# Editing a minibinder against a DUF1844 domain-containing protein

The target was a DUF1844 domain-containing protein from a Deltaproteobacteria bacterium.

Target sequence: MGEERVEEKKGFKVVDKRFFARKEENAQKEETRSQESIPKITFSSFIYSLSTTCLMHLGEIPEPTTKQIQKNLPMAKQTIDLLEILAEKTKGNLTPEEDGLLKSLLTELRIRYIKAISQT

Starting binder: HKLTKEEKQQILETALLEVLIILTYMFVENLFILTQAVQKVKDAGDDEIDEEALEKALRKAFKEIEKKNKKYLKAARKVIKKAEKELEKGQ

Folding the sequences together gives this model.
């Protein structure tokens, strides 16, 4: 029983730092994430991974195999559509934090998508 | 050079998230390839689906998926190997 939460208090705010750049600043003001134990796959980490996939297809961040920018706007749109399906199917069944995250991600991705197709 | 428990946990969390991102990217691409193949067959037919054309399109799509998935799984394995190496260096 001598273990401390210090080991679990590693300060990386993985979810918060993986939000879009404008969300990163706000996440830094909440708390340093003290991770307790083995990472879990949560609804939040799942929709984060979908949003990251969308950003890769938008050409905002490098894709995972070549580590190069690979824009593919039809796939970006498909990824947004998947997130919209999740938003509809989870109505009334999300925590406030999950709901806020999903709405924020969709809003940001839609804006970036519109911007990207206007530059094509 | 000894890693703290927090540092070991961060290495594992980073690797798990990177693998999740790779697998999510793979899933979205697989879905796109399949839906696009079906849509092309539907666009070529009026109200009827040419079953032979559909079978050919799906077989081609699965071959492409299989080839691409091998690359994504290789990338995921590299992430895991990198994490293992980081953990060994901190022992």
């Amino acid at each position: 029983m001598g273990e401390e939460r210090v080991e679990e208090k590693k300060g990386f705010k993985v979810v918060d730092k993986r939000f879009f750049a404008r969300k990163e600043e706000n996440a830094q003001k909440e708390e340093t994430r003290s991770q307790e134990s083995i990472p879990k796959i949560t609804f939040s980490s799942f929709i984060y991974s979908l949003s990251t996939t969308c950003l890769m297809h938008l050409g905002e961040i490098p894709e995972p195999t070549t580590k190069q920018i690979q824009k593919n706007l039809p796939m970006a749109k498909q990824t947004i559509d998947l997130l919209e399906i999740l938003a509809e199917k989870t109505k009334g069944n999300l925590t406030p934090e999950e709901d806020g995250l999903l709405k924020s991600l969709l809003t940001e991705l839609r804006i970036r998508y519109i911007k990207a197709i206007s530059q094509t | 050079h000894k890693l703290t428990k927090e540092e070991k946990q961060q290495i594992l969390e980073t690797a798990l998230l990177e693998v999740l991102i790779i697998l999510t990217y793979m899933f979205v691409e697989n879905l796109f390839i399949l839906t696009q193949a079906v849509q092309k067959v539907k666009d070529a037919g009026d109200d009827e689906i040419d079953e032979e054309a559909l079978e050919k399109a799906l077989r081609k799509a699965f071959k492409e998926i299989e080839k691409k998935n091998k690359k994504y799984l290789k990338a995921a394995r590299k992430v895991i190997k990198k994490a293992e190496k980081e953990l060994e260096k901190g022992q």

Every binding verdict here comes from a prediction, with structures and outcomes alike computed rather than measured.

## Leu12Met and Leu17Lys

Both edits fell in the binder's first helix, where Leu12 grazed target Pro39 and Leu17 rested against target Tyr48. The variant was predicted to bind about as well as the starting design, which remained the current lead.

Met12 still only brushed Pro39. Lys17 gave up Tyr48 for a salt bridge with target Glu31, and binder Tyr25 lost a backbone hydrogen bond to target Thr53. The new charge pair may have offset those losses.

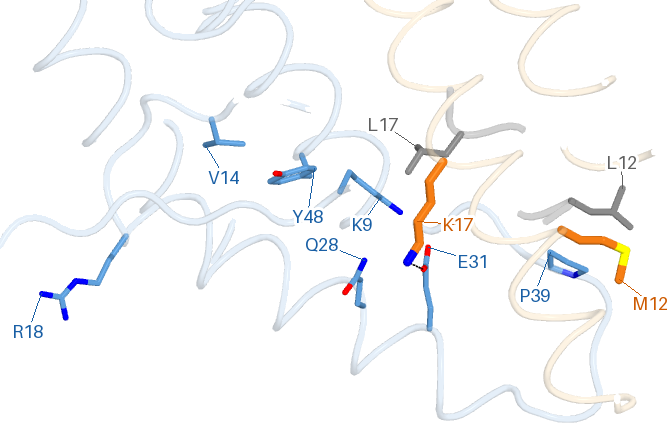
Leu17Lys and Leu12Met with target residues including Glu31, Pro39 and Tyr48, with old side chains in gray, new ones in orange and the target's residues in blue. Only one of the repeated predictions is pictured each time, with dashes for its possible hydrogen bonds; the discussion ignores those that don't recur across predictions.

## Glu6Asp and Leu20His

Binder Glu6 had no lasting contact with the target, while Leu20, further along the first helix, lay against target Ile41, Ser45 and Ser49. Predicted binding was worse, and the edits were dropped.

Asp6 also stayed clear of the target. His20 hydrogen-bonded to Ser49 but lost the leucine's packing. Binder Thr24 lost its own hydrogen bond to Ser49, and binder Leu16 left Ile41, although binder Leu17 picked up target Phe20. The histidine is the likelier culprit, since it seems to have taken over an already satisfied hydrogen-bond partner at the cost of nonpolar contact, but it was not tested alone.

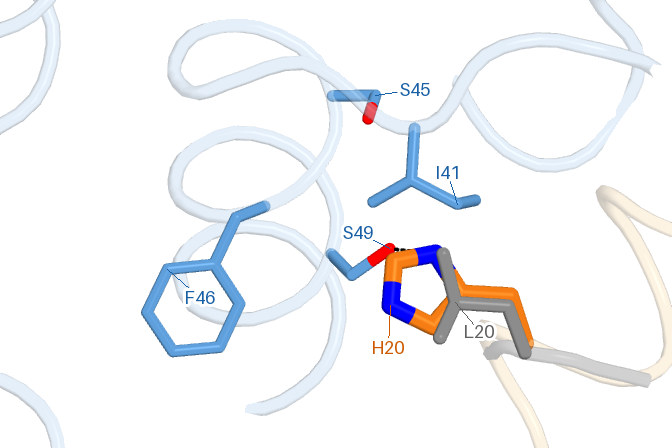
Leu20His with target Ile41, Ser45, Phe46 and Ser49, the old binder overlaid on the new pose.

## Leu12Lys

This edit replaced the binder leucine that only skimmed Pro39, in a target loop. The variant was predicted to bind better and became the current lead.

Lys12 settled against Pro39. Elsewhere, binder Lys71 gained contact with target Thr65, while binder Leu17 slipped off target Tyr48. Lysine probably suited this spot because its long carbon chain can lie on a proline ring while its charged tip stays in water or reaches acidic loop residues.

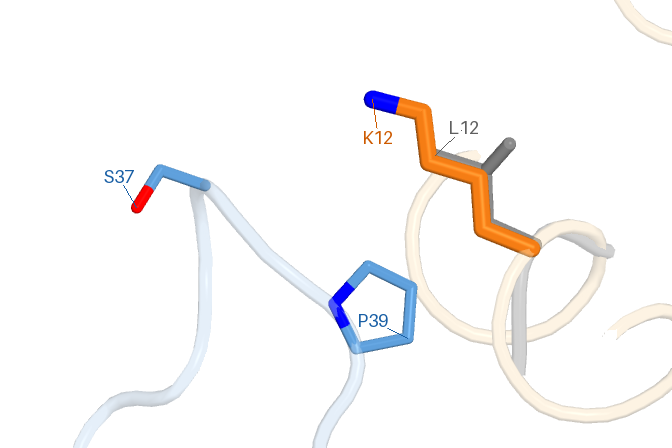
Leu12Lys with target Ser37 and Pro39, the old binder overlaid on the new pose.

## Glu29Asp

Glu29, in the binder's first helix, leaned on target Met75. With aspartate there, the design was predicted to bind worse than the current lead and was set aside.

Asp29 still touched Met75, but the pose moved, and the contacts of binder Lys12 with target Pro39 and binder Lys71 with target Thr65 disappeared. Aspartate is one methylene shorter, so it likely offered the methionine less nonpolar surface and brought the charge closer. It is also less comfortable in a helix.

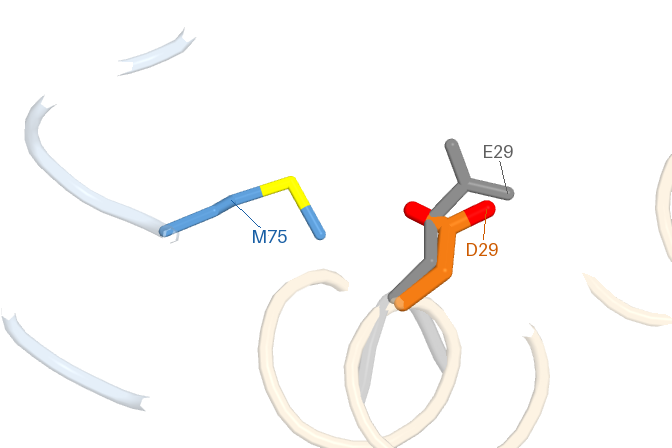
Glu29Asp next to target Met75.

## Glu6Ala

Near the start of the binder's first helix, Glu6 had no stable partner on the target. Changing it to alanine left predicted binding essentially unchanged, so the current lead stood.

Ala6 touched target Gln28, and binder Leu17 returned to target Tyr48. Evidently an added contact in a model need not bring a predicted gain.

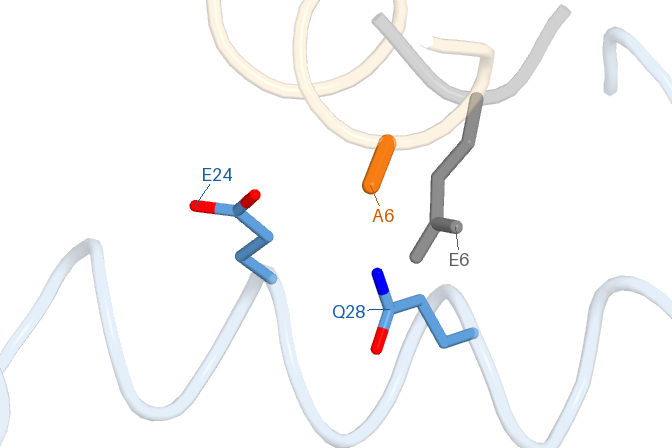
Glu6Ala with target Glu24 and Gln28.

## Val28Thr

Binder Val28 sat in the heart of the interface, against target Thr53 and with a backbone hydrogen bond to target Gln78. The threonine variant was predicted to bind better, and it took over as the current lead, carrying Lys12 with it.

Thr28 kept both interactions and added a hydrogen bond to target His57. Binder Leu17 also regained target Tyr48. Threonine has nearly the shape of valine, with a hydroxyl in place of one methyl, so it probably satisfied the histidine without disturbing the fit.

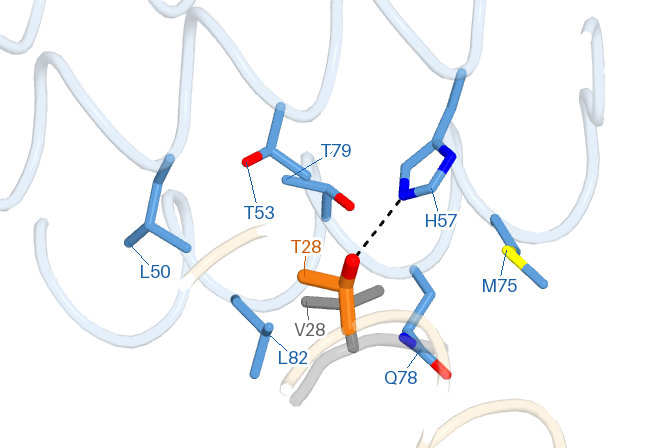
Val28Thr among target residues including Thr53, His57 and Gln78.

## Thr35Arg and Ala75Glu

Thr35, in the binder's first helix, made only glancing contact with target Gln78. Ala75, in the second helix, just reached target Thr65. Together the edits were predicted to improve binding, and both joined Lys12 and Thr28 in the current lead.

Arg35 hydrogen-bonded to Gln78, and Glu75 formed a salt bridge with target Lys67. The pose shifted, separating binder Gln9 from target Ser37 and binder Leu16 from target Lys40. The longer side chains apparently reached polar partners that the short ones could not, though either edit might account for most of the gain.

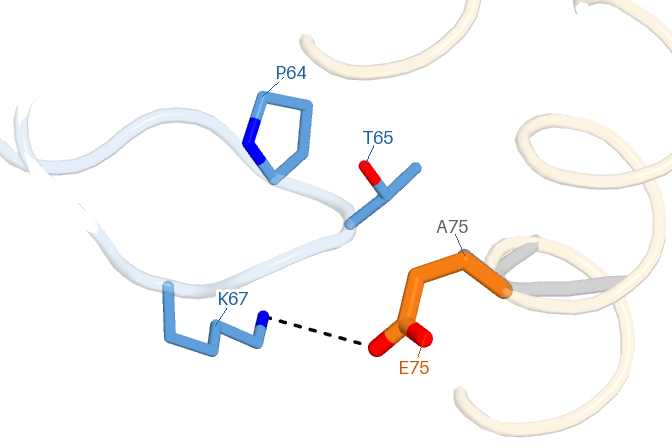
Ala75Glu with target Pro64, Thr65 and Lys67, the old binder overlaid on the new pose.

## Thr14Ser and Glu29Met

In the binder's first helix, Thr14 had no consistent target contact and Glu29 lay against target Met75. The prediction put this variant level with the current lead, and it was not kept.

Ser14 found no partner, while Met29 maintained the contact with Met75. The pose moved, and binder Leu20 came away from target Ser45. Taken with the aspartate result, this suggests that length mattered more than negative charge at position 29.

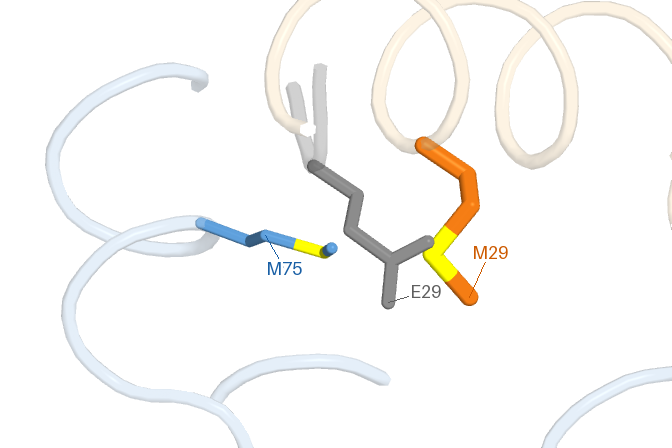
Glu29Met next to target Met75.

## Tyr25Ser

Binder Tyr25 spanned target Thr53, Met56 and His57 on a helix and Glu63 and Pro64 in the following loop, and it made a backbone hydrogen bond to Thr53. Serine here was predicted to bind worse, so the tyrosine stayed.

Ser25 managed only a hydrogen bond to Thr53. As the pose changed, binder Ile22 lost target Pro64 and binder Thr28 lost its hydrogen bond to His57. The large ring had probably both filled the space between helix and loop and held its neighbors in position.

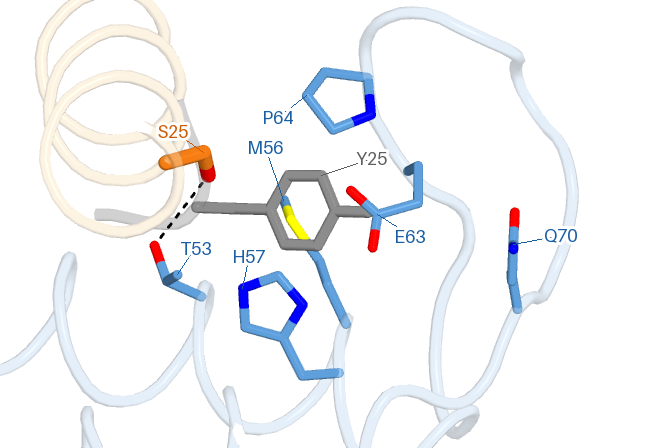
Tyr25Ser with target Thr53, Met56, His57, Glu63, Pro64 and Gln70.

## Phe32Gly and Leu73Gln

Phe32, in the binder's first helix, covered target Pro74, Met75 and Gln78, with a backbone hydrogen bond to Gln78. Leu73, in the second helix, did not engage the target. The pair was predicted to bind worse and was discarded.

Gly32 scarcely reached Met75 and Gln78, Gln73 made no lasting contact, and the binder sat differently. Losing the ring is the natural explanation, and glycine also tends to destabilize helices. An effect of Leu73Gln on the binder's own fold cannot be excluded.

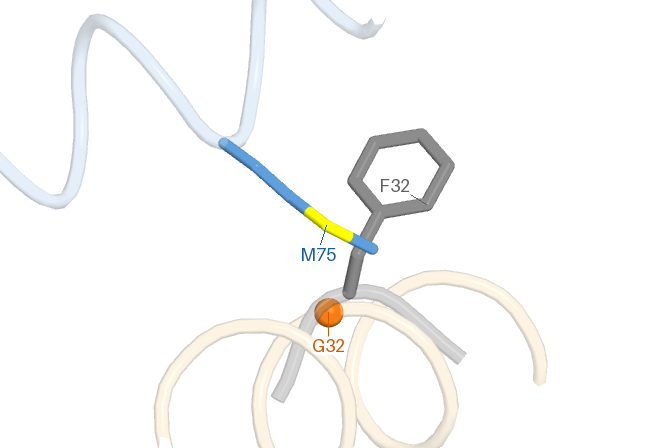
Phe32Gly near target Met75, the old binder overlaid on the new pose.

## Leu17Met

Binder Leu17 rested on the ring of target Tyr48. Methionine made no real difference to predicted binding, and the current lead was retained.

Met17 kept Tyr48 and extended to target Ser45 and Ser49, while binder Leu20 lost Ser45 in a shifted pose. The flexible side chain seems to have redistributed the packing without improving it.

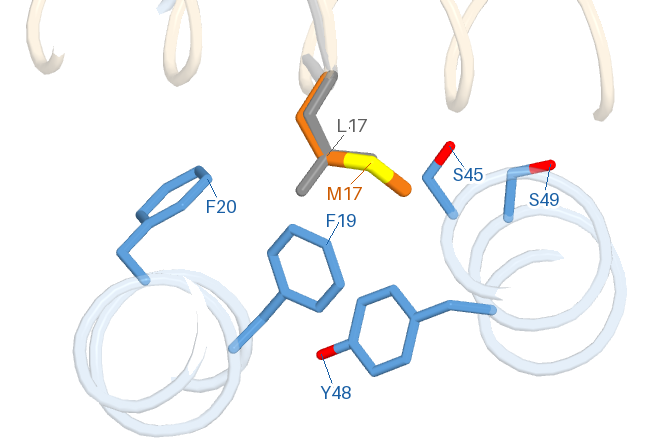
Leu17Met with target Phe19, Phe20, Ser45, Tyr48 and Ser49, the old binder overlaid on the new pose.

## Phe32Asn

This time binder Phe32, the ring over target Pro74, Met75 and Gln78, was changed alone. The variant was predicted to bind worse than the current lead and went no further.

Asn32 held on to Met75 only, and the pose moved. Binder Thr28 lost its backbone hydrogen bond to Gln78, binder Leu31 left Gln78 and binder Glu29 left Met75, although binder Leu17 gained target Ser45. This isolates position 32 and suggests that a large nonpolar side chain there supported the whole surrounding patch.

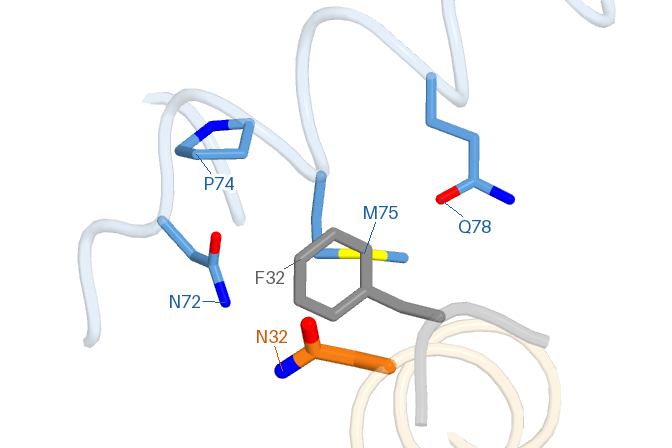
Phe32Asn with target Asn72, Pro74, Met75 and Gln78.

## Gln10Lys

Gln10, early in the binder's first helix, had no persistent contact with the target. The lysine variant was predicted to bind much like the current lead and was not adopted.

Lys10 found no steady partner either, so the added charge presumably stayed in solvent.

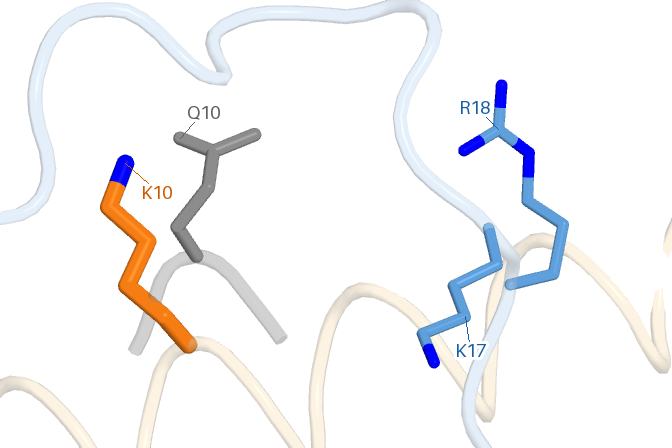
Gln10Lys with target Lys17 and Arg18.

## Glu13Gly and Leu20Phe

In the binder's first helix, Glu13 lay on target Pro39, and Leu20 on target Ser45 and Ser49. Predicted binding fell with these edits, and neither was carried forward.

Gly13 hardly touched Pro39. Phe20 kept Ser49 and traded Ser45 for target Ile41 and Phe46 as the pose shifted. The ring may have been too bulky, or the glycine may have cost both packing and helix stability. The two effects cannot be separated here.

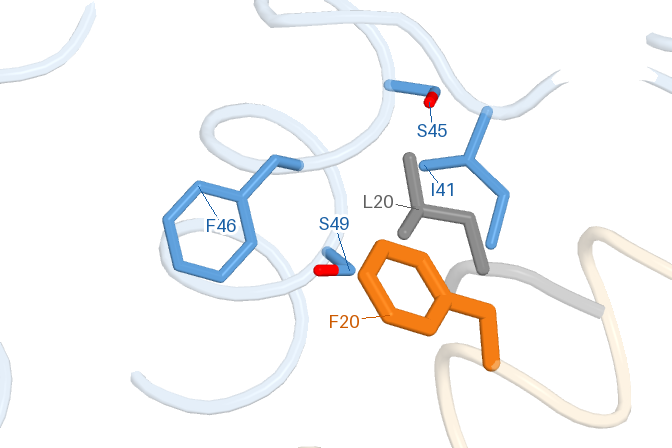
Leu20Phe with target Ile41, Ser45, Phe46 and Ser49.

## Glu52Asp

Glu52 sat in the binder's second helix, away from the target. With aspartate, predicted binding was about the same, and the current lead stayed in place.

Asp52 was also out of contact, although the pose moved. The shortening that was unfavorable at binder position 29 was tolerated here, probably because no target surface depended on it.

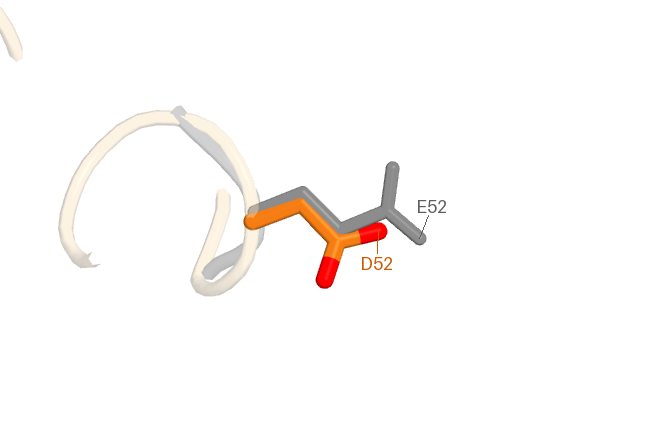
Glu52Asp, with no target residue close enough to draw and the old binder overlaid on the new pose.

## Asp46Gly

Asp46 lay in the loop between the binder's helices and had no steady partner on the target. Glycine was predicted to neither help nor hurt binding appreciably, and it was not kept.

The pose shifted, but Gly46 remained off the interface. Loops generally accept glycine more readily than helices do.

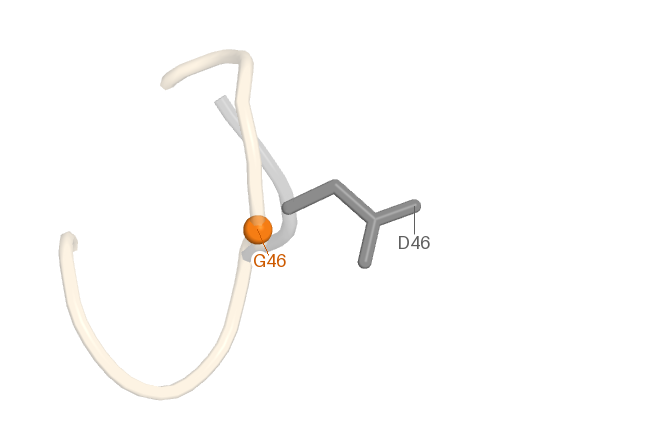
Asp46Gly, with no target residue within drawing range and the old binder overlaid on the new pose.

## Thr14Gly

Binder Thr14 lay between interface residues of the first helix without holding on to the target itself. This variant was predicted to bind on a par with the current lead, which was left unchanged.

Gly14 made no stable contact. As serine had also been tolerated, this side chain probably contributed little.

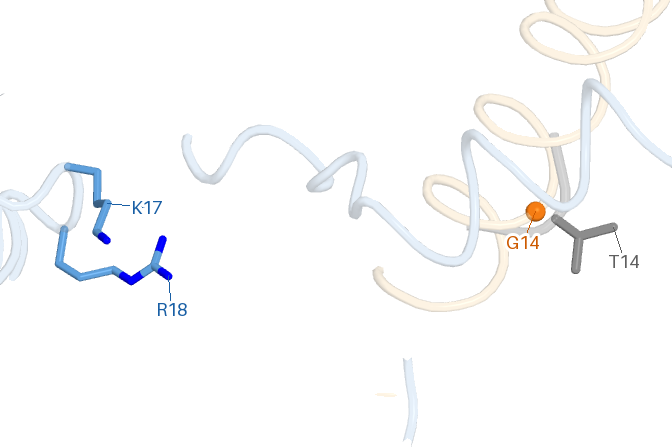
Thr14Gly with target Lys17 and Arg18.

## The final design

The best design overall carried Leu12Lys, Val28Thr, Thr35Arg and Ala75Glu. It was predicted to bind far better than the starting design, and its interface was modelled with confidence. In that model, binder Lys12 also formed a salt bridge with target Glu36.

Final sequence: HKLTKEEKQQIKETALLEVLIILTYMFTENLFILRQAVQKVKDAGDDEIDEEALEKALRKAFKEIEKKNKKYLKEARKVIKKAEKELEKGQ

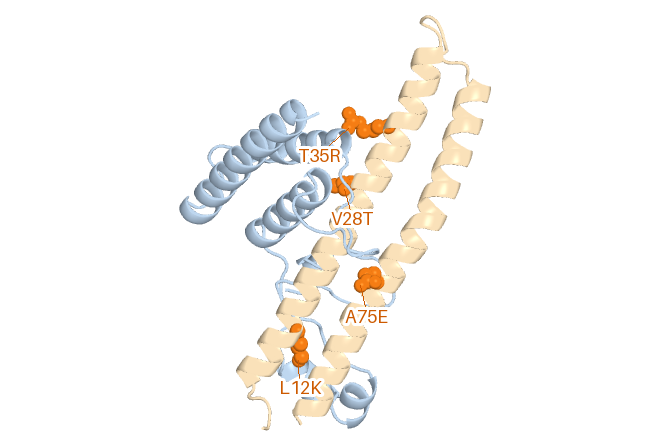
The whole final complex, with the target in pale blue, the binder in pale orange and the side chains that differ from the start as orange spheres.

## What this target wants from a binder

The predictions favored a long binder helix anchored by two aromatic residues: Tyr25 against target Thr53, Met56, His57, Glu63 and Pro64, and Phe32 against target Pro74, Met75 and Gln78. Between them, position 28 did best as a threonine, hydrogen-bonding to target His57. Position 29 appeared to need a side chain long enough to lie on target Met75, with glutamate or methionine both acceptable.

Leucine looked the safest choice at binder position 20, by target Ser45 and Ser49, although histidine and phenylalanine were only tried alongside other edits. Binder Ile21 and Thr24 also met Ser49 but were never varied. At position 17, by target Tyr48, methionine served as well as leucine.

Around the edges, the predictions favored long, charged binder side chains with a partner in reach: Lys12 by target Pro39 and Glu36, and, tested only as a pair, Arg35 by target Gln78 and Glu75 by target Lys67.

They argued against small replacements for either aromatic anchor, aspartate at position 29 and, less certainly, rings at position 20 or glycine at position 13. Single edits at binder positions 6, 10, 14, 46 and 52, outside the main interface, offered no predicted gain.